# Redesigning a minibinder for a DUF234 domain-containing protein

The target is a DUF234 domain-containing protein from Euryarchaeota: MQDNFFRFWFAFIYRNYGAIEIDPEMGTELILKDLNTYFGKTFENVAEEFLINLNKKGMLPFKFTEIGRWWDKGEEIDLIAFNKATGEALFCEVKWKDLRQRGTEQITEKLKEKAVRVKGKWKSHYCLVAKSIEGKKELGFPAFDLENMEQAFFK

The starting binder has 65 residues: MSSSSGSSLEVMARLQMRRAGLPDMPPFRRFARALERGDPDALPDLLDEGADELEREERRRRRRR

The two are predicted to dock like this:
């Protein structure tokens, strides 16, 4: 069964329902914090489905054949997509956050640093996915936000 | 096409319902929007409505297999 959303919703209600009854403003703040934490974890799954959708449509720099997470010795790249036949890799950072210019630049720098650690000789491509992104035009690679996802899945 | 003007939490709730294979359930979207806008008075009714929607969907899935 599709229990993950149900579990999220009932855990959310159970954990915080009493706080709403006692102090609605405090309860709202606690619920908002928990919801943002949960969405911070699950946004990567939404981004993965979005990248798969773009891949089917030929809207990425190359067609990938595999996608997954990468971690090594405490470092993580949220999503890496590969085509082993062409030797191409897409390194993608996913943030449930509104990225301002400086944040966009910092995340990009870290992503490129982490990508060097991934084993293999790859023609490297990069991608950012976030709630909103300032500084997209200056990146030199694709960046996608919630509006892009909403349009892709609900138009 | 006015659906794109909602809050980021509302859009994400909608994406999560789609990902779960659920129909769009307005109480969950409205709950997320109420949280983001700081409207605590709406939350109890929306929780009750959301629970009702989930129960109805669970019953539909049992009948359809």
């Amino acid at each position: 069964m599709q229990d993950n959303f149900f579990r999220f919703w009932f855990a959310f209600i159970y954990r915080n329902y009493g706080a709403i009854e006692i102090d609605p403003e405090m309860g709202t703040e606690l619920i908002l914090k928990d919801l943002n934490t949960y969405f911070g974890k699950t946004f990567e799954n939404v981004a993965e489905e979005f990248l798969i959708n773009l891949n089917k449509k030929g809207m990425l720099p190359f067609k990938f054949t595999e996608i997954g997470r990468w971690w090594d010795k405490g470092e993580e790249i949220d999503l890496i997509a590969f085509n082993k036949a062409t030797g191409e890799a897409l390194f993608c950072e996913v943030k449930w956050k509104d990225l301002r210019q400086r944040g966009t630049e910092q995340i990009t720098e870290k992503l490129k640093e982490k990508a060097v650690r991934v084993k293999g000789k790859w023609k490297s491509h990069y991608c950012l996915v976030a709630k909103s992104i300032e500084g997209k035009k200056e990146l030199g690679f694709p960046a996608f936000d919630l509006e892009n996802m909403e349009q892709a899945f609900f138009k | 096409m006015s659906s794109s003007s909602g809050s980021s939490l509302e859009v994400m709730a909608r994406l999560q319902m789609r990902r779960a294979g659920l129909p769009d359930m307005p109480p969950f979207r409205r709950f997320a929007r109420a949280l983001e806008r700081g409207d605590p008075d709406a939350l109890p009714d929306l929780l009750d409505e959301g629970a009702d929607e989930l129960e109805r969907e669970e019953r539909r899935r049992r009948r359809r297999r």

The site is largely helical and hydrophobic. The binder's helix 1 lies across target residues F5, F39, V46, W96, F153 and F154, with the acidic E49 and E150 alongside. Helices 2 and 3 cover an adjoining surface that includes the target's F6, W9 and I31.

All structures and outcomes here are computer predictions, with variants ranked by their modelled interfaces rather than by experiment. Each variant is built on, and compared with, the best design so far, called the baseline. Changes are always to the binder.

## Variant 1

The changes are V11->F + A13->F + L15->Y, all in helix 1. V11 touches the target's L146 and E150, A13 grazes its F39, and L15 meets its V46, F153 and F154.

The variant ranks higher and becomes the baseline. F11 extends to target residues V46, M149, F153 and F154, F13 reaches the target's F8, I13, L35 and F39, and Y15 hydrogen-bonds to its E49. Larger rings probably fill vacant hydrophobic space, though their separate contributions are unknown.

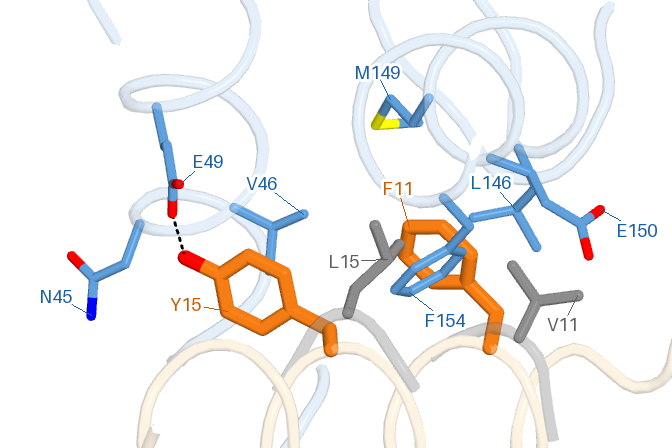
L15->Y and V11->F near target V46, E49, L146 and F154, with old side chains gray, new ones orange and target residues blue. Each close-up shows one of several predicted models, with close polar atoms joined by dashes; the description keeps to bonds found in a majority of the models.

## Variant 2

L9->F + L35->F + L43->K alters a leucine in each helix. L9 contacts the target's F39, while binder L35 and L43 share its T28, the former also touching its I31.

This combination ranks lower. Both new rings find additional partners, but the binder shifts, K43 makes little contact, and F13 leaves the target's F8 and L35. The added bulk may displace existing packing.

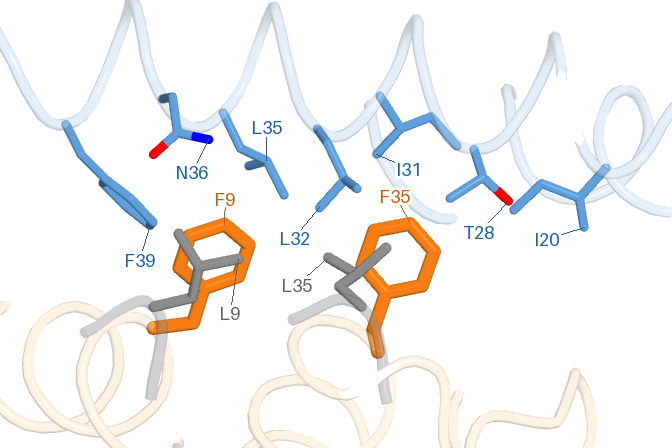
L35->F and L9->F near target T28, I31, L35 and F39.

## Variant 3

In Q16->L + P44->N + L54->F, Q16 starts against the target's F5, P44 against its I20, and L54 against its F5, F6 and W9.

The rank is essentially unchanged, so the baseline stays. L16 adds the target's F8 and F39, N44 makes only glancing contact, and F54 trades the target's F5 and W9 for F10. Gains and losses may cancel.

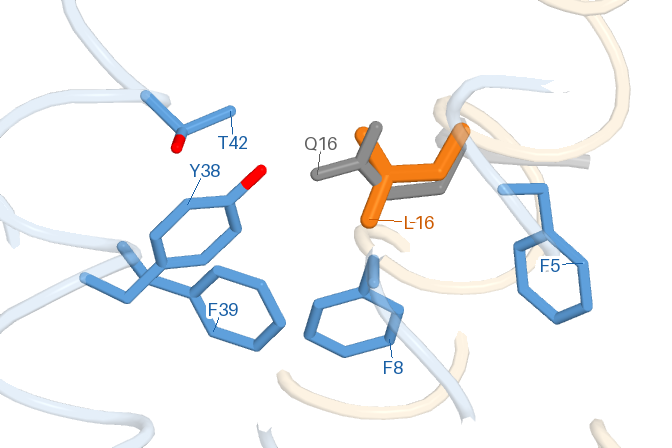
Q16->L near target F5, F8 and F39.

## Variant 4

F13->W + R14->K + A20->E acts on helix 1. F13 sits among the target's F8, I13, L35 and F39, R14 forms a salt bridge with its E150, and A20 skims its D3 and F5.

The result ranks lower. K14 preserves the bridge, but W13 abandons the old partners for the target's F5 and W9, and E20 lies near its acidic D3. An oversized ring or charge repulsion could be responsible.

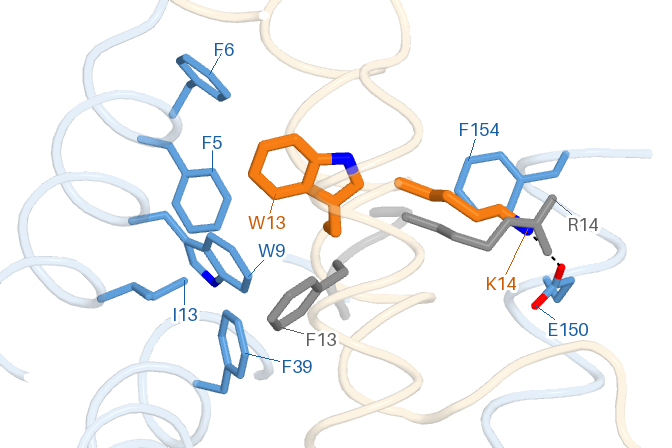
F13->W and R14->K near target F5, W9, F39 and E150.

## Variant 5

L9->W + F11->R + M12->Y + L54->T replaces hydrophobic interface residues. L9 touches the target's F39, F11 its patch around L146, M12 its F39, F43, V46 and W96, and L54 its F5, F6 and W9.

The variant ranks far lower, and no reliable complex is predicted. Burying a charge at 11 or crowding position 12 would be plausible causes, but there are no contacts to inspect.

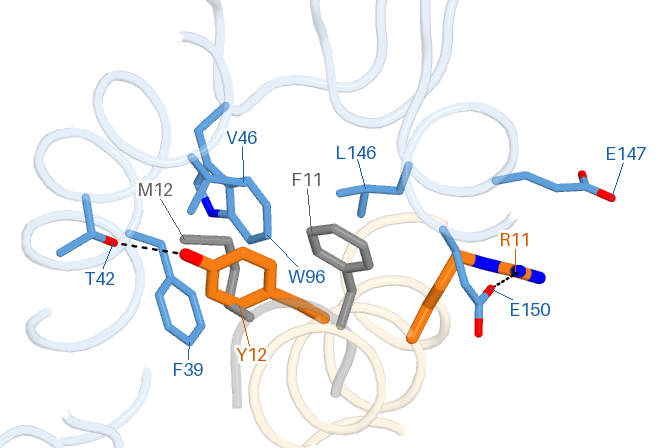
M12->Y and F11->R near target F39, V46, W96 and L146.

## Variant 6

The changes are Y15->V + R18->M + F28->W + E58->F. Y15 hydrogen-bonds to the target's E49, and R18 bonds to both that carboxylate and the backbone of target F153. F28 rests on the target's F5 and W9, while E58 has no stable partner.

This set ranks lower. V15 and M18 keep nonpolar contacts but cannot supply those bonds, a likely cost. W28 adds the target's I13, yet binder F31 and L47 lose its W9.

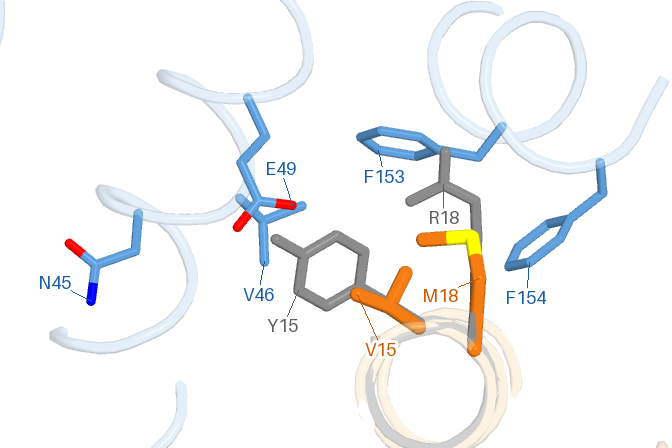
Y15->V and R18->M near target V46, E49 and F153.

## Variant 7

In A20->T + F28->Y + L47->V, A20 lightly meets the target's D3 and F5, F28 contacts its F5 and W9, and L47 its W9 and Y17.

The baseline ranks higher than this variant. Y28 and V47 retain their partners, and T20 settles against the target's N4 and F5. The contacts do not explain the drop.

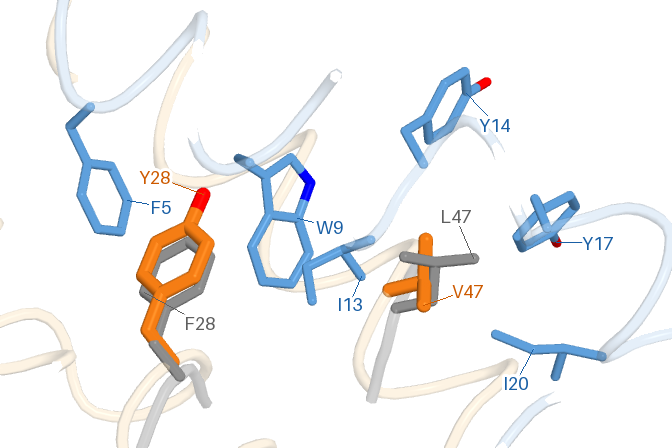
L47->V and F28->Y near target F5, W9 and Y17.

## Variant 8

Next comes F11->M + M12->R + Q16->N + L43->K. F11 and M12 cover the target's surface around V46, Q16 touches its F5, and L43 its T28.

The design ranks far lower, with its placement on the target uncertain. R12 is a reasonable suspect, because it brings a charge to a site lined by aromatic rings.

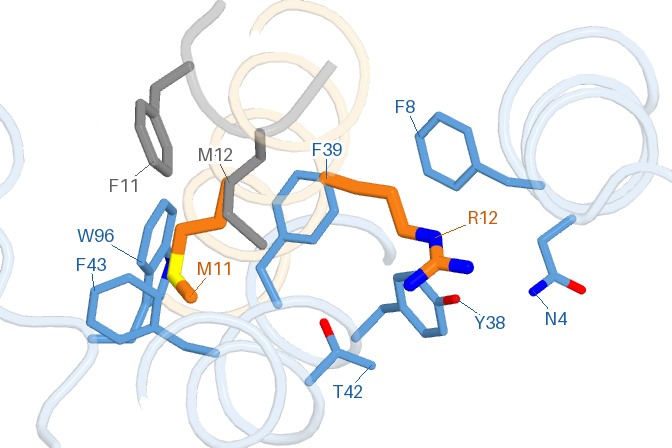
F11->M and M12->R, laid onto the baseline's pose, near target F39, F43 and W96.

## Variant 9

F11->M + D41->A + D48->A + E58->D combines a helix 1 change with others in helix 3. F11 spans the target's V46, L146, M149, E150, F153 and F154. D41 brushes its P24, and D48 and E58 have no lasting contacts.

The variant ranks lower. D58 reaches the target's F6, but M11 loses its V46, L146 and F154. A slender chain seems to cover this patch less well than a ring.

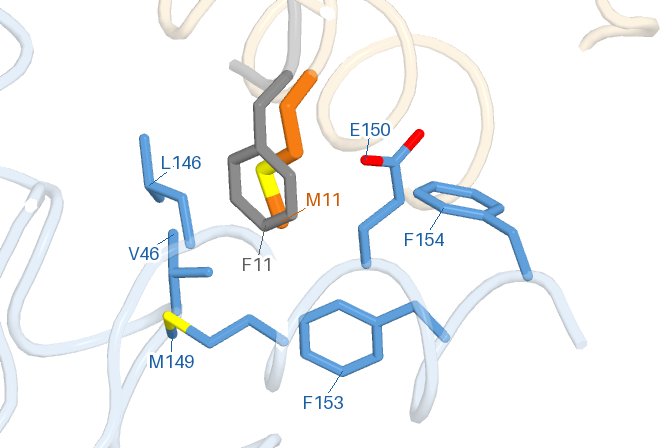
F11->M near target V46, L146, F153 and F154.

## Variant 10

In F11->M + M17->Q + R61->N, F11 starts on the same patch, M17 lies on the target's F5, and R61 pairs with its D3.

This too ranks lower. Q17 keeps its partner, N61 loses the salt bridge, and M11 gives up the same contacts as in variant 9. The repeated loss points toward position 11 without isolating it.

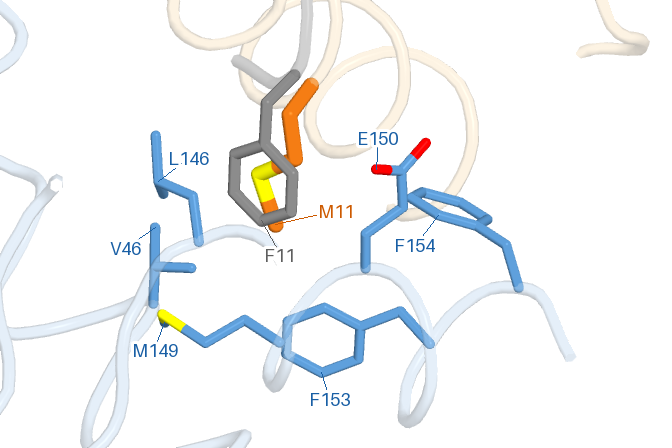
F11->M near target V46, L146, M149 and F154.

## Variant 11

The changes are M12->Q + M17->F + F31->Y + L35->I. M12 meets the target's F39, F43, V46 and W96, and M17 its F5. In helix 2, F31 touches the target's W9 and I13, and L35 its T28 and I31.

Together they rank lower. F17 and I35 hold their contacts, but Q12 loses the target's F43 and V46, and Y31 its W9. Polar groups may suit these oily surfaces poorly.

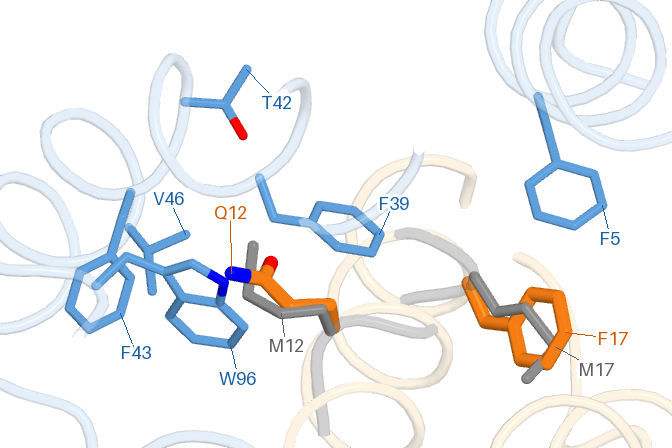
M12->Q and M17->F near target F5, F43, V46 and W96.

## Variant 12

In S7->R + Y15->F + A20->L + L47->E, S7 has no regular partner and Y15 bonds to the target's E49. A20 grazes the target's D3 and F5, and L47 lies on its W9 and Y17.

The variant ranks far lower. F15 packs as before but lacks the bonding hydroxyl, E47 leaves the target's W9, and binder F13 loses the target's F39. The missing bond and a carboxylate among aromatic rings probably both matter.

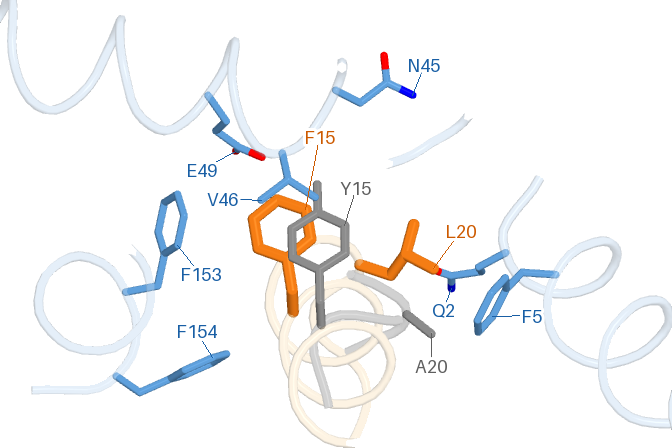
Y15->F and A20->L near target Q2, F5, E49 and F153.

## Variant 13

Q16->R + R19->E + F31->R + L35->A spans helices 1 and 2. Q16 touches the target's F5, R19 just reaches its E49, F31 meets its W9 and I13, and binder L35 its T28 and I31.

This combination ranks far lower. R16 hydrogen-bonds to the target's T42, but R31 and A35 lose nearly all contact, and binder M12 and F13 also shed partners. One new bond apparently cannot replace that hydrophobic packing.

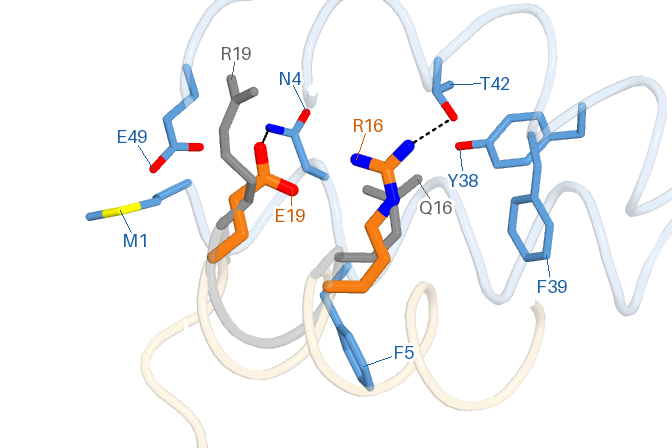
Q16->R and R19->E near target F5, T42 and E49.

## Variant 14

In R18->F + A20->K + E58->F, R18 starts bonded to the target's E49 and F153 backbone. A20 skims the target's D3 and F5, and E58 is unengaged.

The design ranks lower. K20 reaches the target's D3 and N4, and F58 its F6. F18 still packs on target F153 and F154 but forms neither bond. As in variant 6, losing arginine's polar contacts is a likely cause, although both variants also carry F58.

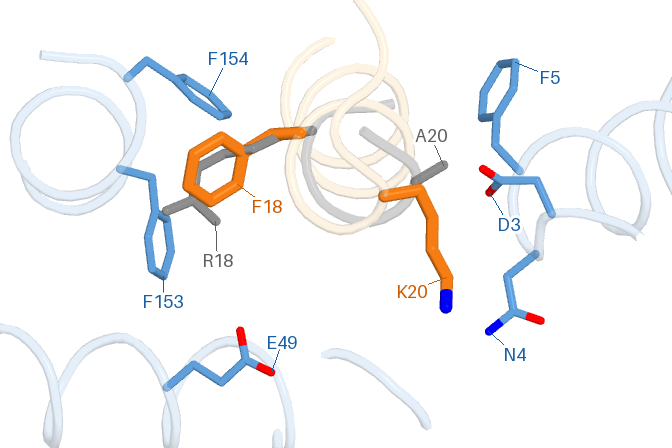
R18->F and A20->K near target D3, E49, F153 and F154.

## Variant 15

F28->L + L35->V + L47->M + A51->Y reshapes helices 2 and 3. F28 contacts the target's F5 and W9, binder L35 its T28 and I31, and L47 its W9 and Y17. A51 has no steady partner.

The variant ranks higher, and the whole set enters the baseline. L28 keeps its partners, and V35 meets the target's I31 and L32. M47 stretches across target I13, Y14, Y17 and I20, Y51 reaches target F6 and Y14, and binder D48 hydrogen-bonds to target Y17. Broader coverage by helix 3 may explain the gain.

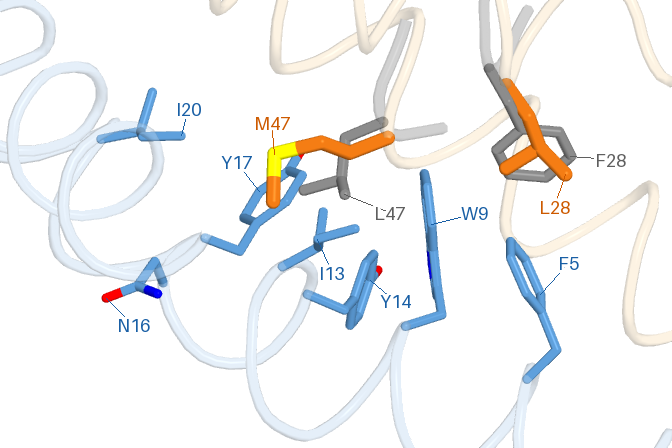
L47->M and F28->L near target F5, W9, I13 and Y17.

## Variant 16

The changes are M17->G + F31->W + P44->Y + E58->H. M17 rests on the target's F5, F31 on its W9, I13 and I31, and P44 on its I20, while E58 brushes its F6.

The result ranks far lower. Y44 gains a hydrogen bond to the target's E21, but G17 hardly reaches its F5, and W31 trades its W9 and I31 for its L35. Glycine removes a side chain and may also destabilize helix 1.

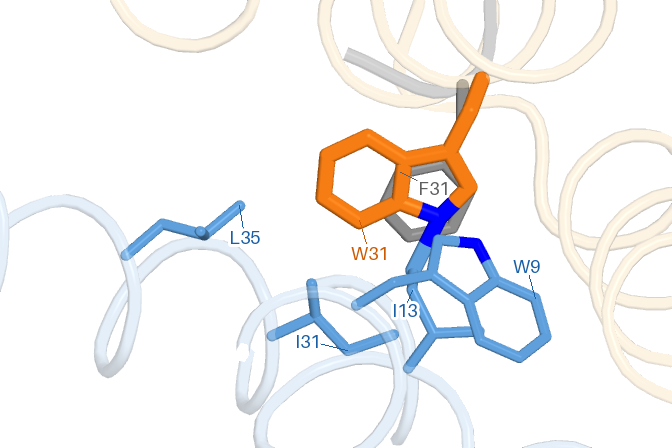
F31->W near target W9, I13, I31 and L35.

## Variant 17

In G6->L + F31->W + E58->Y, G6 lies in the loop before helix 1 without a stable contact. F31 touches the target's W9, I13 and I31, and E58 grazes its F6.

This variant ranks higher and replaces the baseline. L6 packs against the target's E150 and F154 and makes a backbone hydrogen bond to E150, although binder R14 loses its salt bridge there. W31 keeps the old partners and Y58 stays free, so the newly anchored loop is the likeliest benefit. Evidently W31 alone does not account for variant 16.

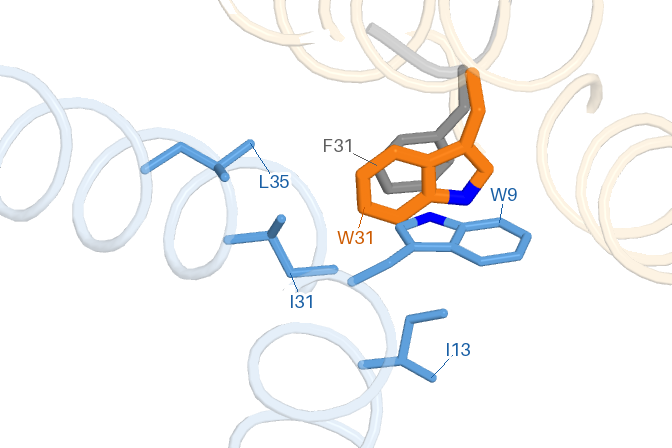
F31->W beside target W9, I13, I31 and L35.

## Variant 18

In R14->Y + V35->Q + G38->Y, R14 starts on the target's F154, V35 on its I31 and L32, and the loop residue G38 just touches its T28.

The variant ranks far lower and yields no dependable model of the complex. Glutamine may suit the nonpolar site poorly, or the turn at 38 may need glycine's flexibility.

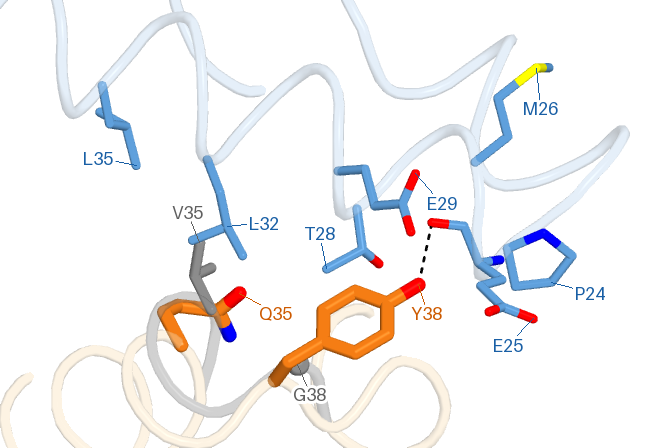
V35->Q and G38->Y near target T28, L32 and L35.

## Variant 19

The changes are L9->I + L28->W + W31->I. L9 meets the target's L35 and F39, L28 its F5 and W9, and W31 its W9, I13 and I31.

This set ranks far lower. I9 adds the target's L32, but W28 loses its F5, and binder I31 has no consistent contact. Moving the large ring from 31 to 28 seems to spoil the fit of helix 2.

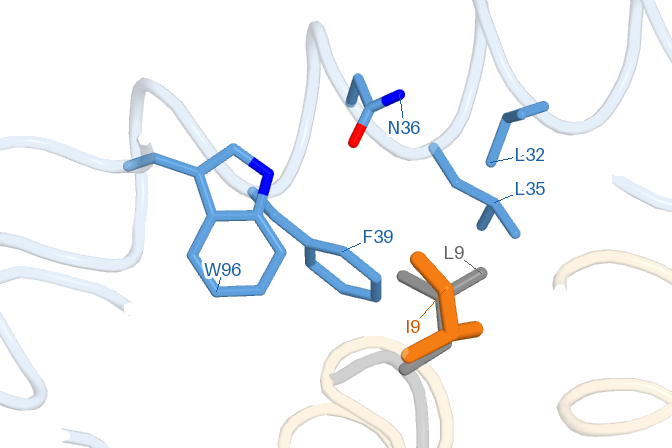
L9->I near target L32, L35 and F39.

## What the predictions favor

The best design is variant 17, which retains the changes from variants 1 and 15. It ranks far higher than the start, and its interface is predicted with confidence: MSSSSLSSLEFMFRYQMRRAGLPDMPPLRRWARAVERGDPDALPDLMDEGYDELEREYRRRRRRR

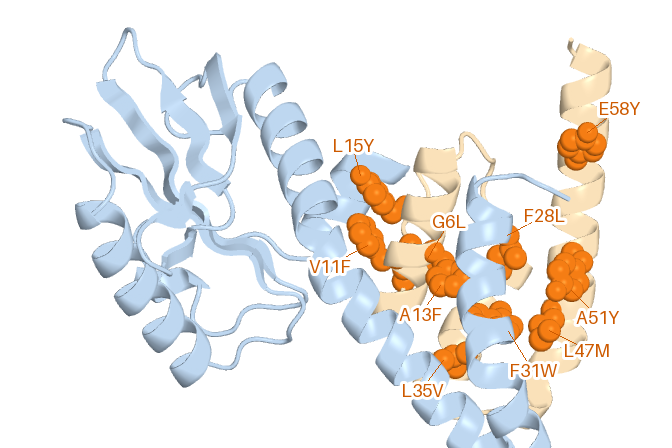
The final complex, with the target pale blue, the binder pale orange and side chains that differ from the start as orange spheres.

Because changes came in groups, the preferences at individual positions are inferences. On helix 1, the predictions favor phenylalanine at 11, over the target's V46, L146 and F154, and at 13, against its F8, L35 and F39. Methionine suits position 12, beside target F43 and W96. Y15 and R18 combine packing with polar bonds to the target's E49, and leucine at 6 extends the interface to its E150 and F154.

Around the target's W9, the favored arrangement is leucine at 28, a large aromatic ring at 31 and methionine at 47. A compact hydrophobic residue at 35 meets the target's I31 and L32, while Y51 and L54 cover its F6.

The predictions argue against charges at binder positions 11, 12, 31 and 47, purely nonpolar residues at 15 and 18, glycine at 17, and tryptophan at 13 or 28. They favor hydrophobic side chains sized to each patch, with polar groups placed where the target offers a partner.